The binder covers a surface made almost entirely of loops on its target, the rod shape-determining protein RodA from Gammaproteobacteria (the sequence may represent one domain). It is an 83-residue minibinder that lays two helices across these loops.

Target sequence: MAMGLTLMGWTALSGLSSNAVAGEMSPSMAGAKVYISNLKDGQSVAPTFKIKFAIEGMKVAPAGTKEKHTGHHHLLIDLAQSPALGQPLPSNANVKHFGKGQTETELTLSPGKHTLQLLLGNYAHVPHSPAVMSQKITITVK

Starting binder: SLEGLTVEQIGDIPDDLIYAKFRKEMMAFIERSRKREAEAAKGGPEALERVKAENRAEEDRLVKEYARMMEELLRLEAEAKAA

Predicted starting complex, target first:
Amino acid sequence: MAMGLTLMGWTALSGLSSNAVAGEMSPSMAGAKVYISNLKDGQSVAPTFKIKFAIEGMKVAPAGTKEKHTGHHHLLIDLAQSPALGQPLPSNANVKHFGKGQTETELTLSPGKHTLQLLLGNYAHVPHSPAVMSQKITITVK
Amino acid sequence: SLEGLTVEQIGDIPDDLIYAKFRKEMMAFIERSRKREAEAAKGGPEALERVKAENRAEEDRLVKEYARMMEELLRLEAEAKAA
């Protein structure tokens, strides 16, 4: 008489609930930074110029990618007040989104002074918590 | 100039439209989700966890559909540029 007992291996309980609740801001990594890497505060530029985005401590992923510590760039142009948090950023003349994971673009602005600032957004275009936002710089378009 | 669009510019325009649609739906979902959780909390922790799970599932569906539309947009752009 064989007493063959096939024991199931471990019960995997790795289907643990995410702490993220729908509509909550995604956490950012301590020390995460974004910044405009090819322009300095006070710089003069031609009306059409290249702008490059740098990221540290987080990774760029396309919009719709639900992966931890990822996001995509948003460029704030001439925006006097910080955008509302806890909701998707708008898409308009003052907020350009780079949902394909772009890290640079060519920008055309009217002559005069303009402010530029980066803000990282999660898979749903919602800013992270704490916000991963660059210094605001002012450029002069000739 | 924005006069006459090129094949290369088509990708940016559809992306903005897909984004605007998703933002509207997501903002409505966020408001609805917060209200459902606040009400469910009155029924105790088990009721709240059930509603949170339902909200997470709904968000996953919205985000998955958005990701699918973005993937389809990128595929169509690649096909247009190859032609």

The site includes the target's N19 to E24, P62 to G64, Q87 to S91 and Y123 to H125, along with the strand residue H97 and the loop after it. Every structure and outcome here comes from computation, not from an assay. Each variant makes one replacement in the running best, initially the starting binder, and is compared with it.

## Variant 1: K35->E

The binder's K35, in helix 1, has no lasting contact with the target. With K35->E, the design scores level with the running best, and the replacement is not kept. The glutamate finds no partner either, which probably explains why reversing the charge matters so little.

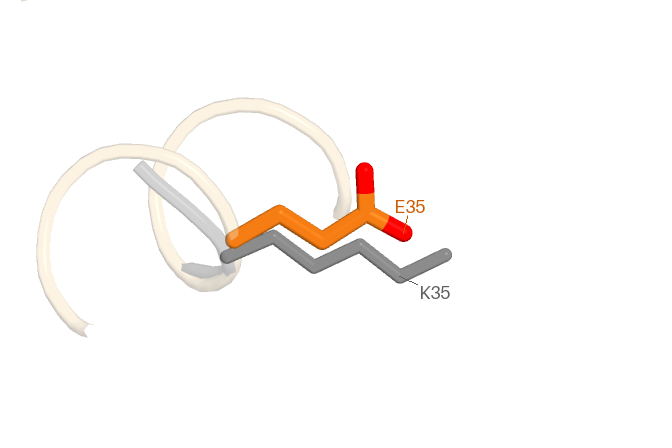
K35->E, with the old binder overlaid on the new pose, the old side chain gray and the new one orange; target residues, blue in these close-ups, are too distant to appear. The close-ups each come from a single predicted structure, whose polar contacts are dashed; the text goes by what most predictions agree on, which may be fewer bonds.

## Variant 2: D12->Q

D12->Q neutralizes a helix 1 aspartate that only grazes the target's K100. The result is essentially a tie, so D12 stays. Glutamine brushes the target's H97, F98 and Q102, apparently trading one marginal contact for others.

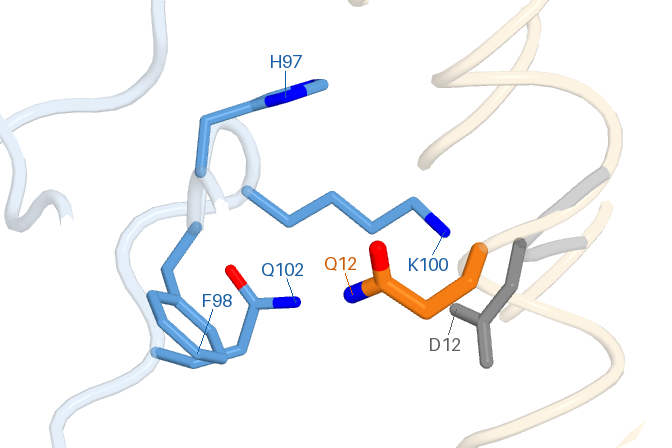
D12->Q with target residues H97, F98, K100 and Q102.

## Variant 3: R23->L

From helix 1, R23 hydrogen-bonds to the backbone of the target's P88 and L89 and lies against both, as well as P90. R23->L underperforms in silico and is discarded. Leucine still meets the prolines, but the hydrogen bonds vanish and the binder shifts. This loop seems to need a donor for its backbone carbonyls as well as nonpolar contact.

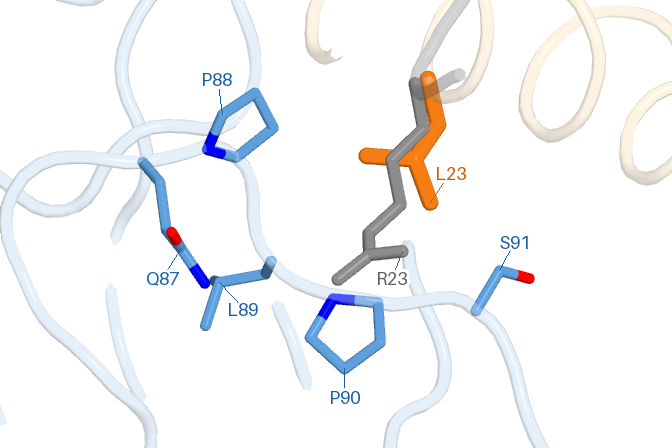
R23->L beside the target's Q87 to S91 loop.

## Variant 4: F22->L

F22->L replaces a helix 1 ring that rests on the target's A124 and H125. The variant scores below the running best, and F22 remains. No reliable bound arrangement is predicted, so the new contacts are unknown. A broad, flat ring may cover this patch better than a smaller, branched side chain.

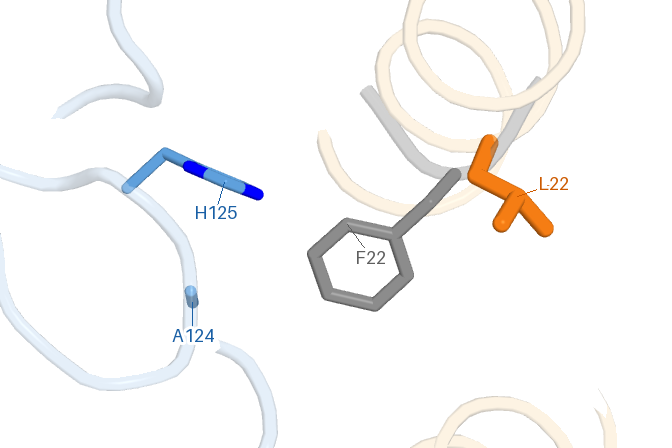
F22->L overlaid on the earlier pose, with target residues A124 and H125.

## Variant 5: R34->E

R34, further along helix 1, makes only glancing contact with the target's G86. R34->E scores far below the running best and is dropped. The variant cannot be placed on the target with confidence. So faint a contact does not explain the loss, though the charge reversal might disturb the binder's own helices.

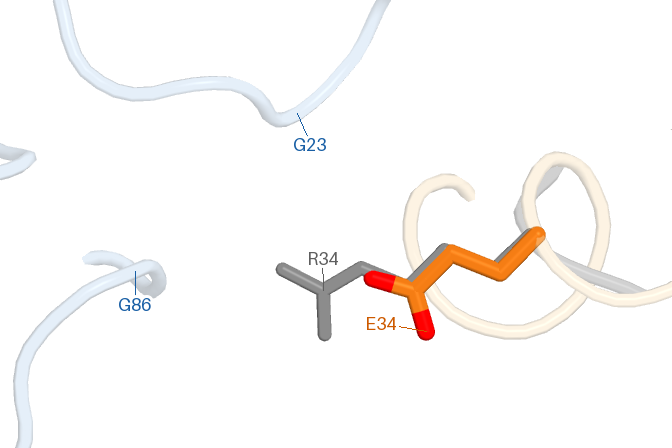
R34->E overlaid on the earlier pose, with target residues G23 and G86.

## Variant 6: Y66->F

Y66 in the binder's helix 2 lies over the target's A63, G64 and H125 and hydrogen-bonds to H125. Y66->F, which removes just the hydroxyl, underperforms in silico, so tyrosine stays. The ring keeps A63 and H125 but loses G64 and the hydrogen bond, suggesting that the hydroxyl helps seat it.

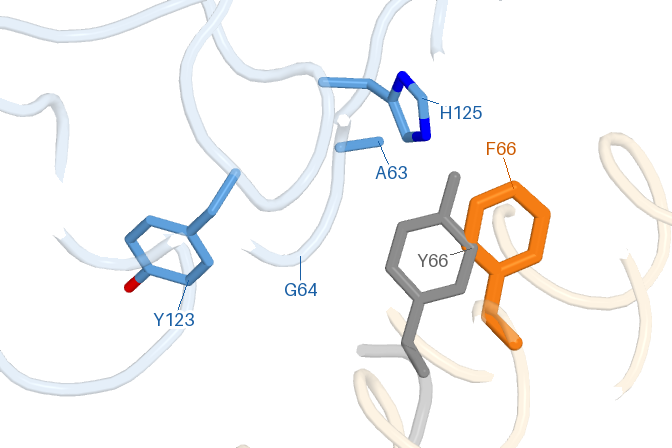
Y66->F with target residues A63, G64, Y123 and H125.

## Variant 7: E37->R

E37->R reverses the charge of a helix 1 residue that just reaches the target's V21. The variant performs on a par with the running best and is not adopted. Arginine leans on V21 and forms a salt bridge with the target's E24, while the binder's R56 meets A22. These additions bring no clear benefit, perhaps because an exposed ion pair competes with water.

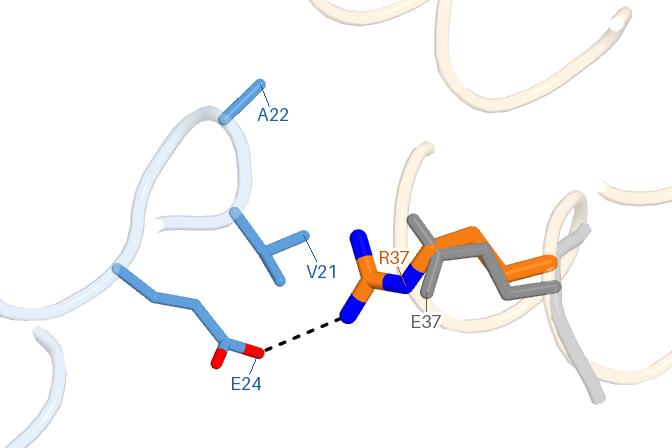
E37->R with target residues V21, A22 and E24.

## Variant 8: P14->L

P14 sits in helix 1 without any persistent target contact. P14->L outperforms the starting binder by a wide margin in silico and becomes the running best.

Leucine does not engage the target either, but nearby residues do. The binder's E8 gains a backbone hydrogen bond with the target's K100, and D12 forms a salt bridge with K100 and a hydrogen bond with Q102. Meanwhile Y19 loses the target's P90, and F22 loses H125. Proline lacks an amide hydrogen and restricts the backbone, so its removal may let this stretch settle against the K100 loop.

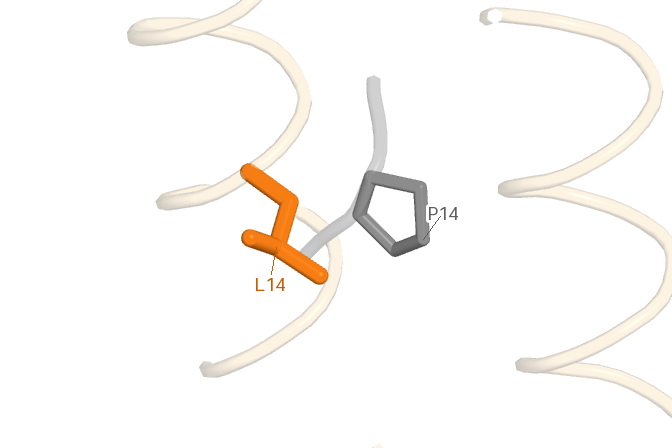
P14->L, with no target residue near enough to be drawn.

## Variant 9: Y66->R

Y66->R substitutes a flexible, charged side chain for the tyrosine that covers the target's A63 and G64 and hydrogen-bonds to H125. It scores below the running best and is set aside. Arginine merely skims these residues and H97. Elsewhere, the binder's Y19, F22 and M70 gain contacts, while D15, Y19 and E77 lose some. Taken with Y66->F, this suggests that the site prefers a ring and a hydroxyl together.

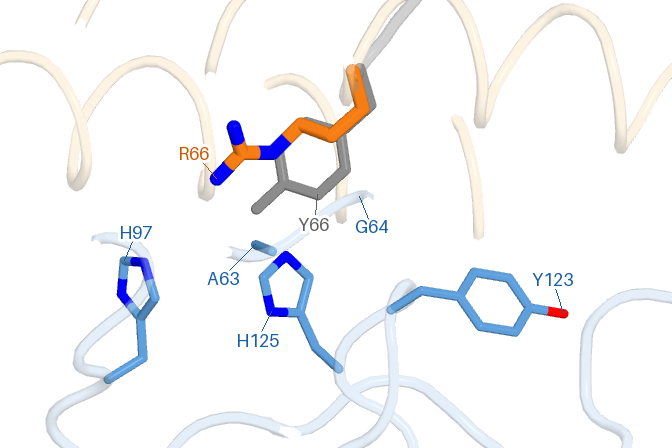
Y66->R with target residues A63, G64, H97, Y123 and H125.

## Variant 10: P45->E

The binder's P45, in helix 2, has no regular partner on the target. P45->E leaves the outcome about the same, and P45 is retained. Glutamate also stays out of the interface, so removing a proline is evidently no general recipe for improvement.

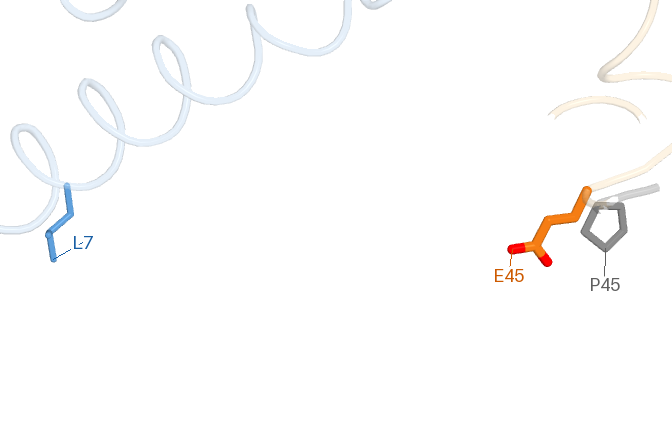
P45->E with target residue L7.

## Variant 11: L73->W

L73->W enlarges a helix 2 residue that lies against the target's K100. The variant underperforms heavily in silico, so leucine stays. Tryptophan still touches K100, and Y19 and F22 regain P90 and H125, but the bonds from the binder's E8 and D12 to K100 and Q102 disappear. The bulky ring may crowd the lysine and unsettle this end of the interface.

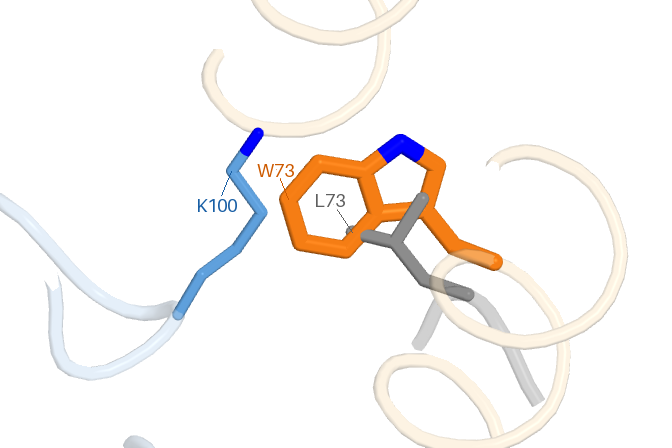
L73->W with target residue K100.

## Variant 12: Y19->F

Y19 in helix 1 contacts the target's L89, S91, H97 and H125 and hydrogen-bonds to the L89 backbone. Y19->F scores about even with the running best and is not carried forward. Phenylalanine gives up L89 but keeps the others and adds P90, while the binder's F22 recovers H125. Here the ring appears to matter more than the hydroxyl, unlike at Y66.

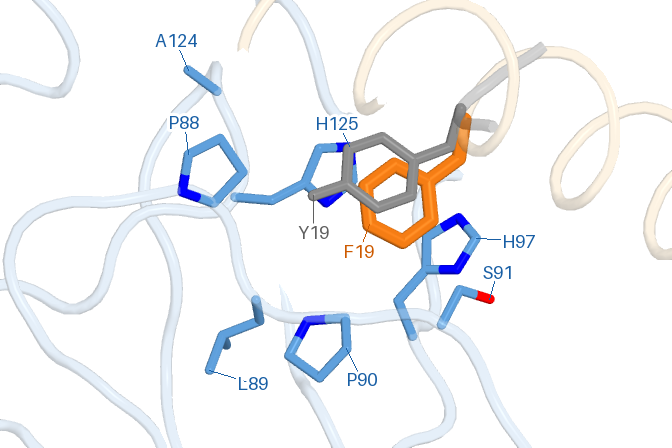
Y19->F with target residues P88 to S91, H97, A124 and H125.

## Variant 13: D15->I

The binder's D15, in helix 1, hydrogen-bonds to the target's H97 and the G99 backbone and also touches K100. With D15->I, the design scores far below the running best, so aspartate remains. Isoleucine keeps only K100. The E8 bond to K100, the D12 bond to Q102 and the contact of the binder's M27 with P88 also go. A nonpolar side chain cannot accept hydrogen bonds, which likely loosens this whole polar network.

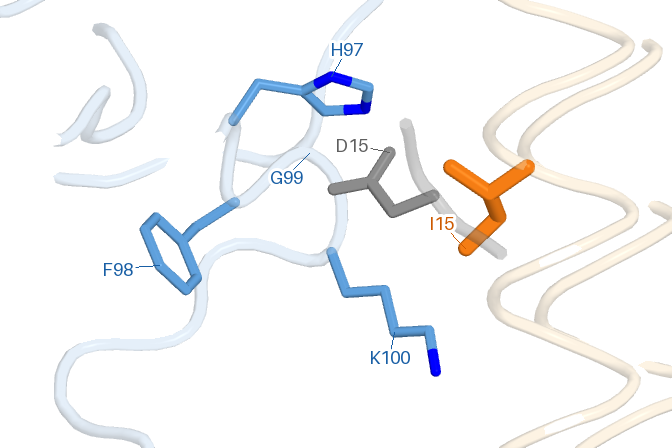
D15->I with target residues H97 to K100.

## Variant 14: D15->Y

D15->Y puts a large polar ring in place of the same aspartate, the partner of the target's H97, G99 and K100. It underperforms in silico, though less severely than isoleucine, and is discarded. Tyrosine touches all these residues and hydrogen-bonds to H97, which may soften the loss. However, the G99 backbone bond and the E8 and D12 hydrogen bonds are again missing, and Y19 leaves L89. A short carboxylate seems to fit best.

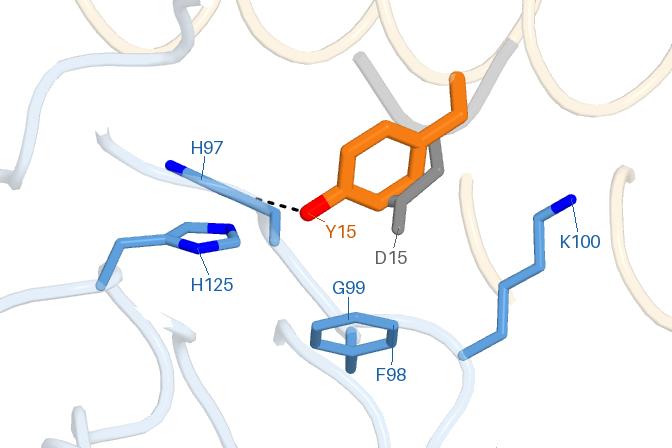
D15->Y with target residues H97 to K100 and H125.

## Variant 15: E59->Y

In the running best, E59 of helix 2 lies close to another negative charge, the target's E24. E59->Y outperforms that design in silico and joins P14->L in the new running best.

Tyrosine nestles against the target's V21 and Y123 and hydrogen-bonds to Y123. The binder's R56 also reaches V21, although it approaches the target's positively charged K66; M27 loses P88, and L73 loses K100. Relief of repulsion and the added ring contacts probably both help, but this variant cannot separate them.

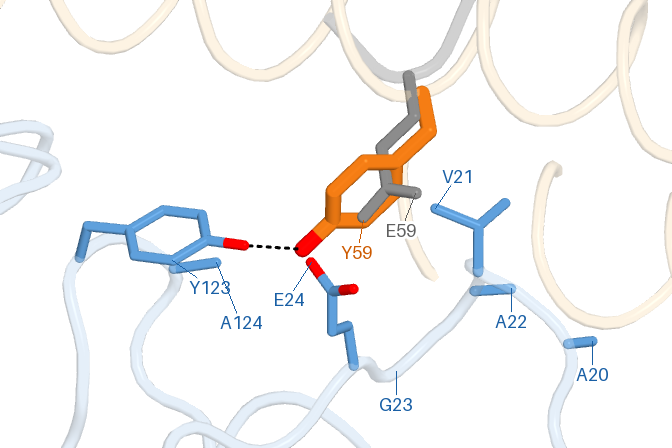
E59->Y with target residues A20 to E24, Y123 and A124.

## Variant 16: E25->R

E25->R reverses a helix 1 charge that has no consistent contact with the target. The variant roughly matches the running best, which stays unchanged. Arginine is likewise unengaged, as expected for a position outside the interface.

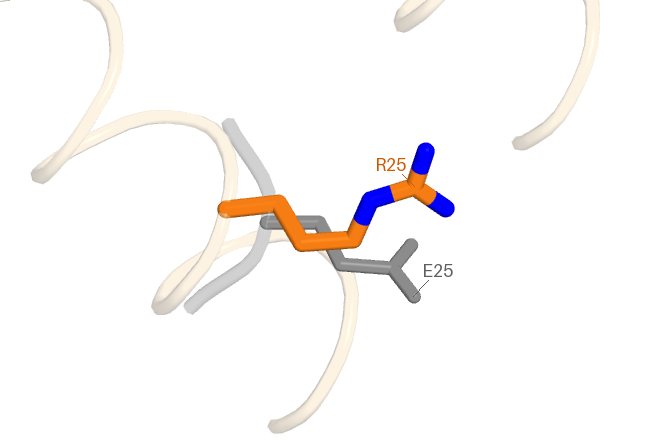
E25->R, with no target residue within drawing range.

## Variant 17: K21->P

K21 is another helix 1 residue that holds no stable contact with the target. K21->P scores above the running best and is carried forward.

Proline makes no direct contact. The binder's D16 gains a hydrogen bond to the target's S91, and L73 returns to K100, while D15 loses close packing with H97 and K100 and M26 leaves P88. Proline usually disrupts helices, and here it may bend the backbone into a better fit, although the contacts do not settle the cause.

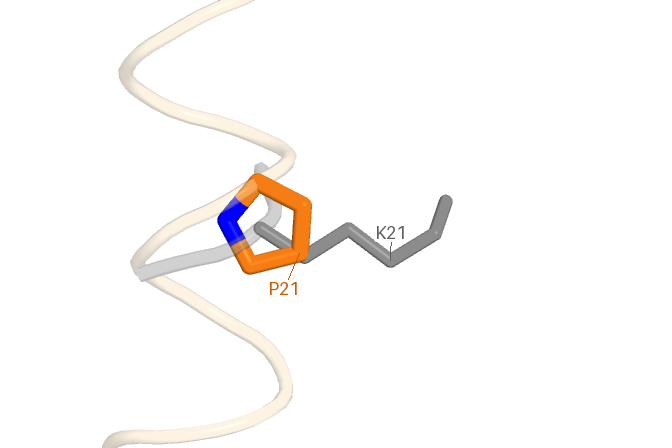
K21->P, with no target residue close enough to show.

## Variant 18: L74->Y

L74 in helix 2 rests against the target's P62 and K100. L74->Y falls far below the running best in silico and is not kept. The binder adopts another pose, with tyrosine against the target's A30. As at L73, a large ring probably does not fit beside K100.

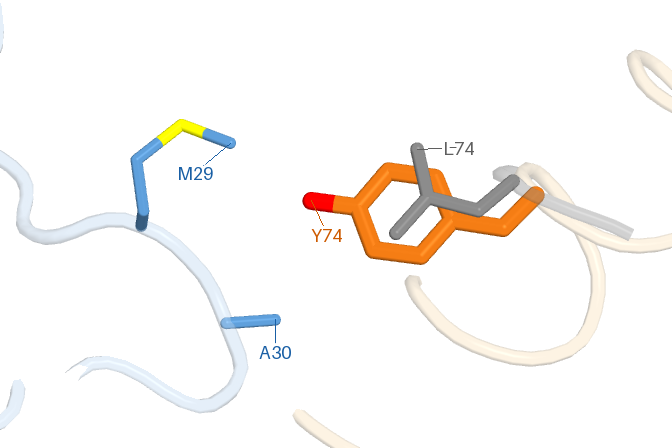
L74->Y, with the old binder overlaid on the new pose and target residues M29 and A30.

## What the target favors

The best design overall carries P14->L + E59->Y + K21->P. It scores far above the starting binder, and its interface is predicted with confidence.

Final binder: SLEGLTVEQIGDILDDLIYAPFRKEMMAFIERSRKREAEAAKGGPEALERVKAENRAEYDRLVKEYARMMEELLRLEAEAKAA

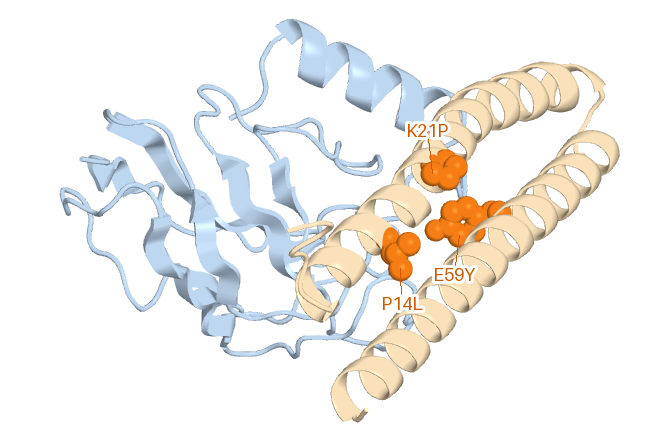
The final complex, with the target pale blue, the binder pale orange and side chains that differ from the start as orange spheres.

Around the target's H97 to Q102, the predictions favor a polar network: a short carboxylate at binder position 15, supported by E8, D12 and E77 at K100. Leucines at 73 and 74 supply compact nonpolar contact beside that lysine.

On the neighboring loops, they favor arginine at 23 for the backbone of the target's P88 and L89, and aromatic rings around its Y123 to H125. That means tyrosine or phenylalanine at 19, phenylalanine at 22, and tyrosine at 59 and 66. Away from direct contact, leucine at 14 and proline at 21 are preferred, probably for their effects on backbone shape.

The predictions argue against large rings at 73 and 74, a nonpolar or bulky residue at 15, loss of the hydrogen bonds at 23 or 66, and an acidic side chain at 59 near the target's E24. They also disfavor glutamate at 34, for reasons the contacts leave unexplained.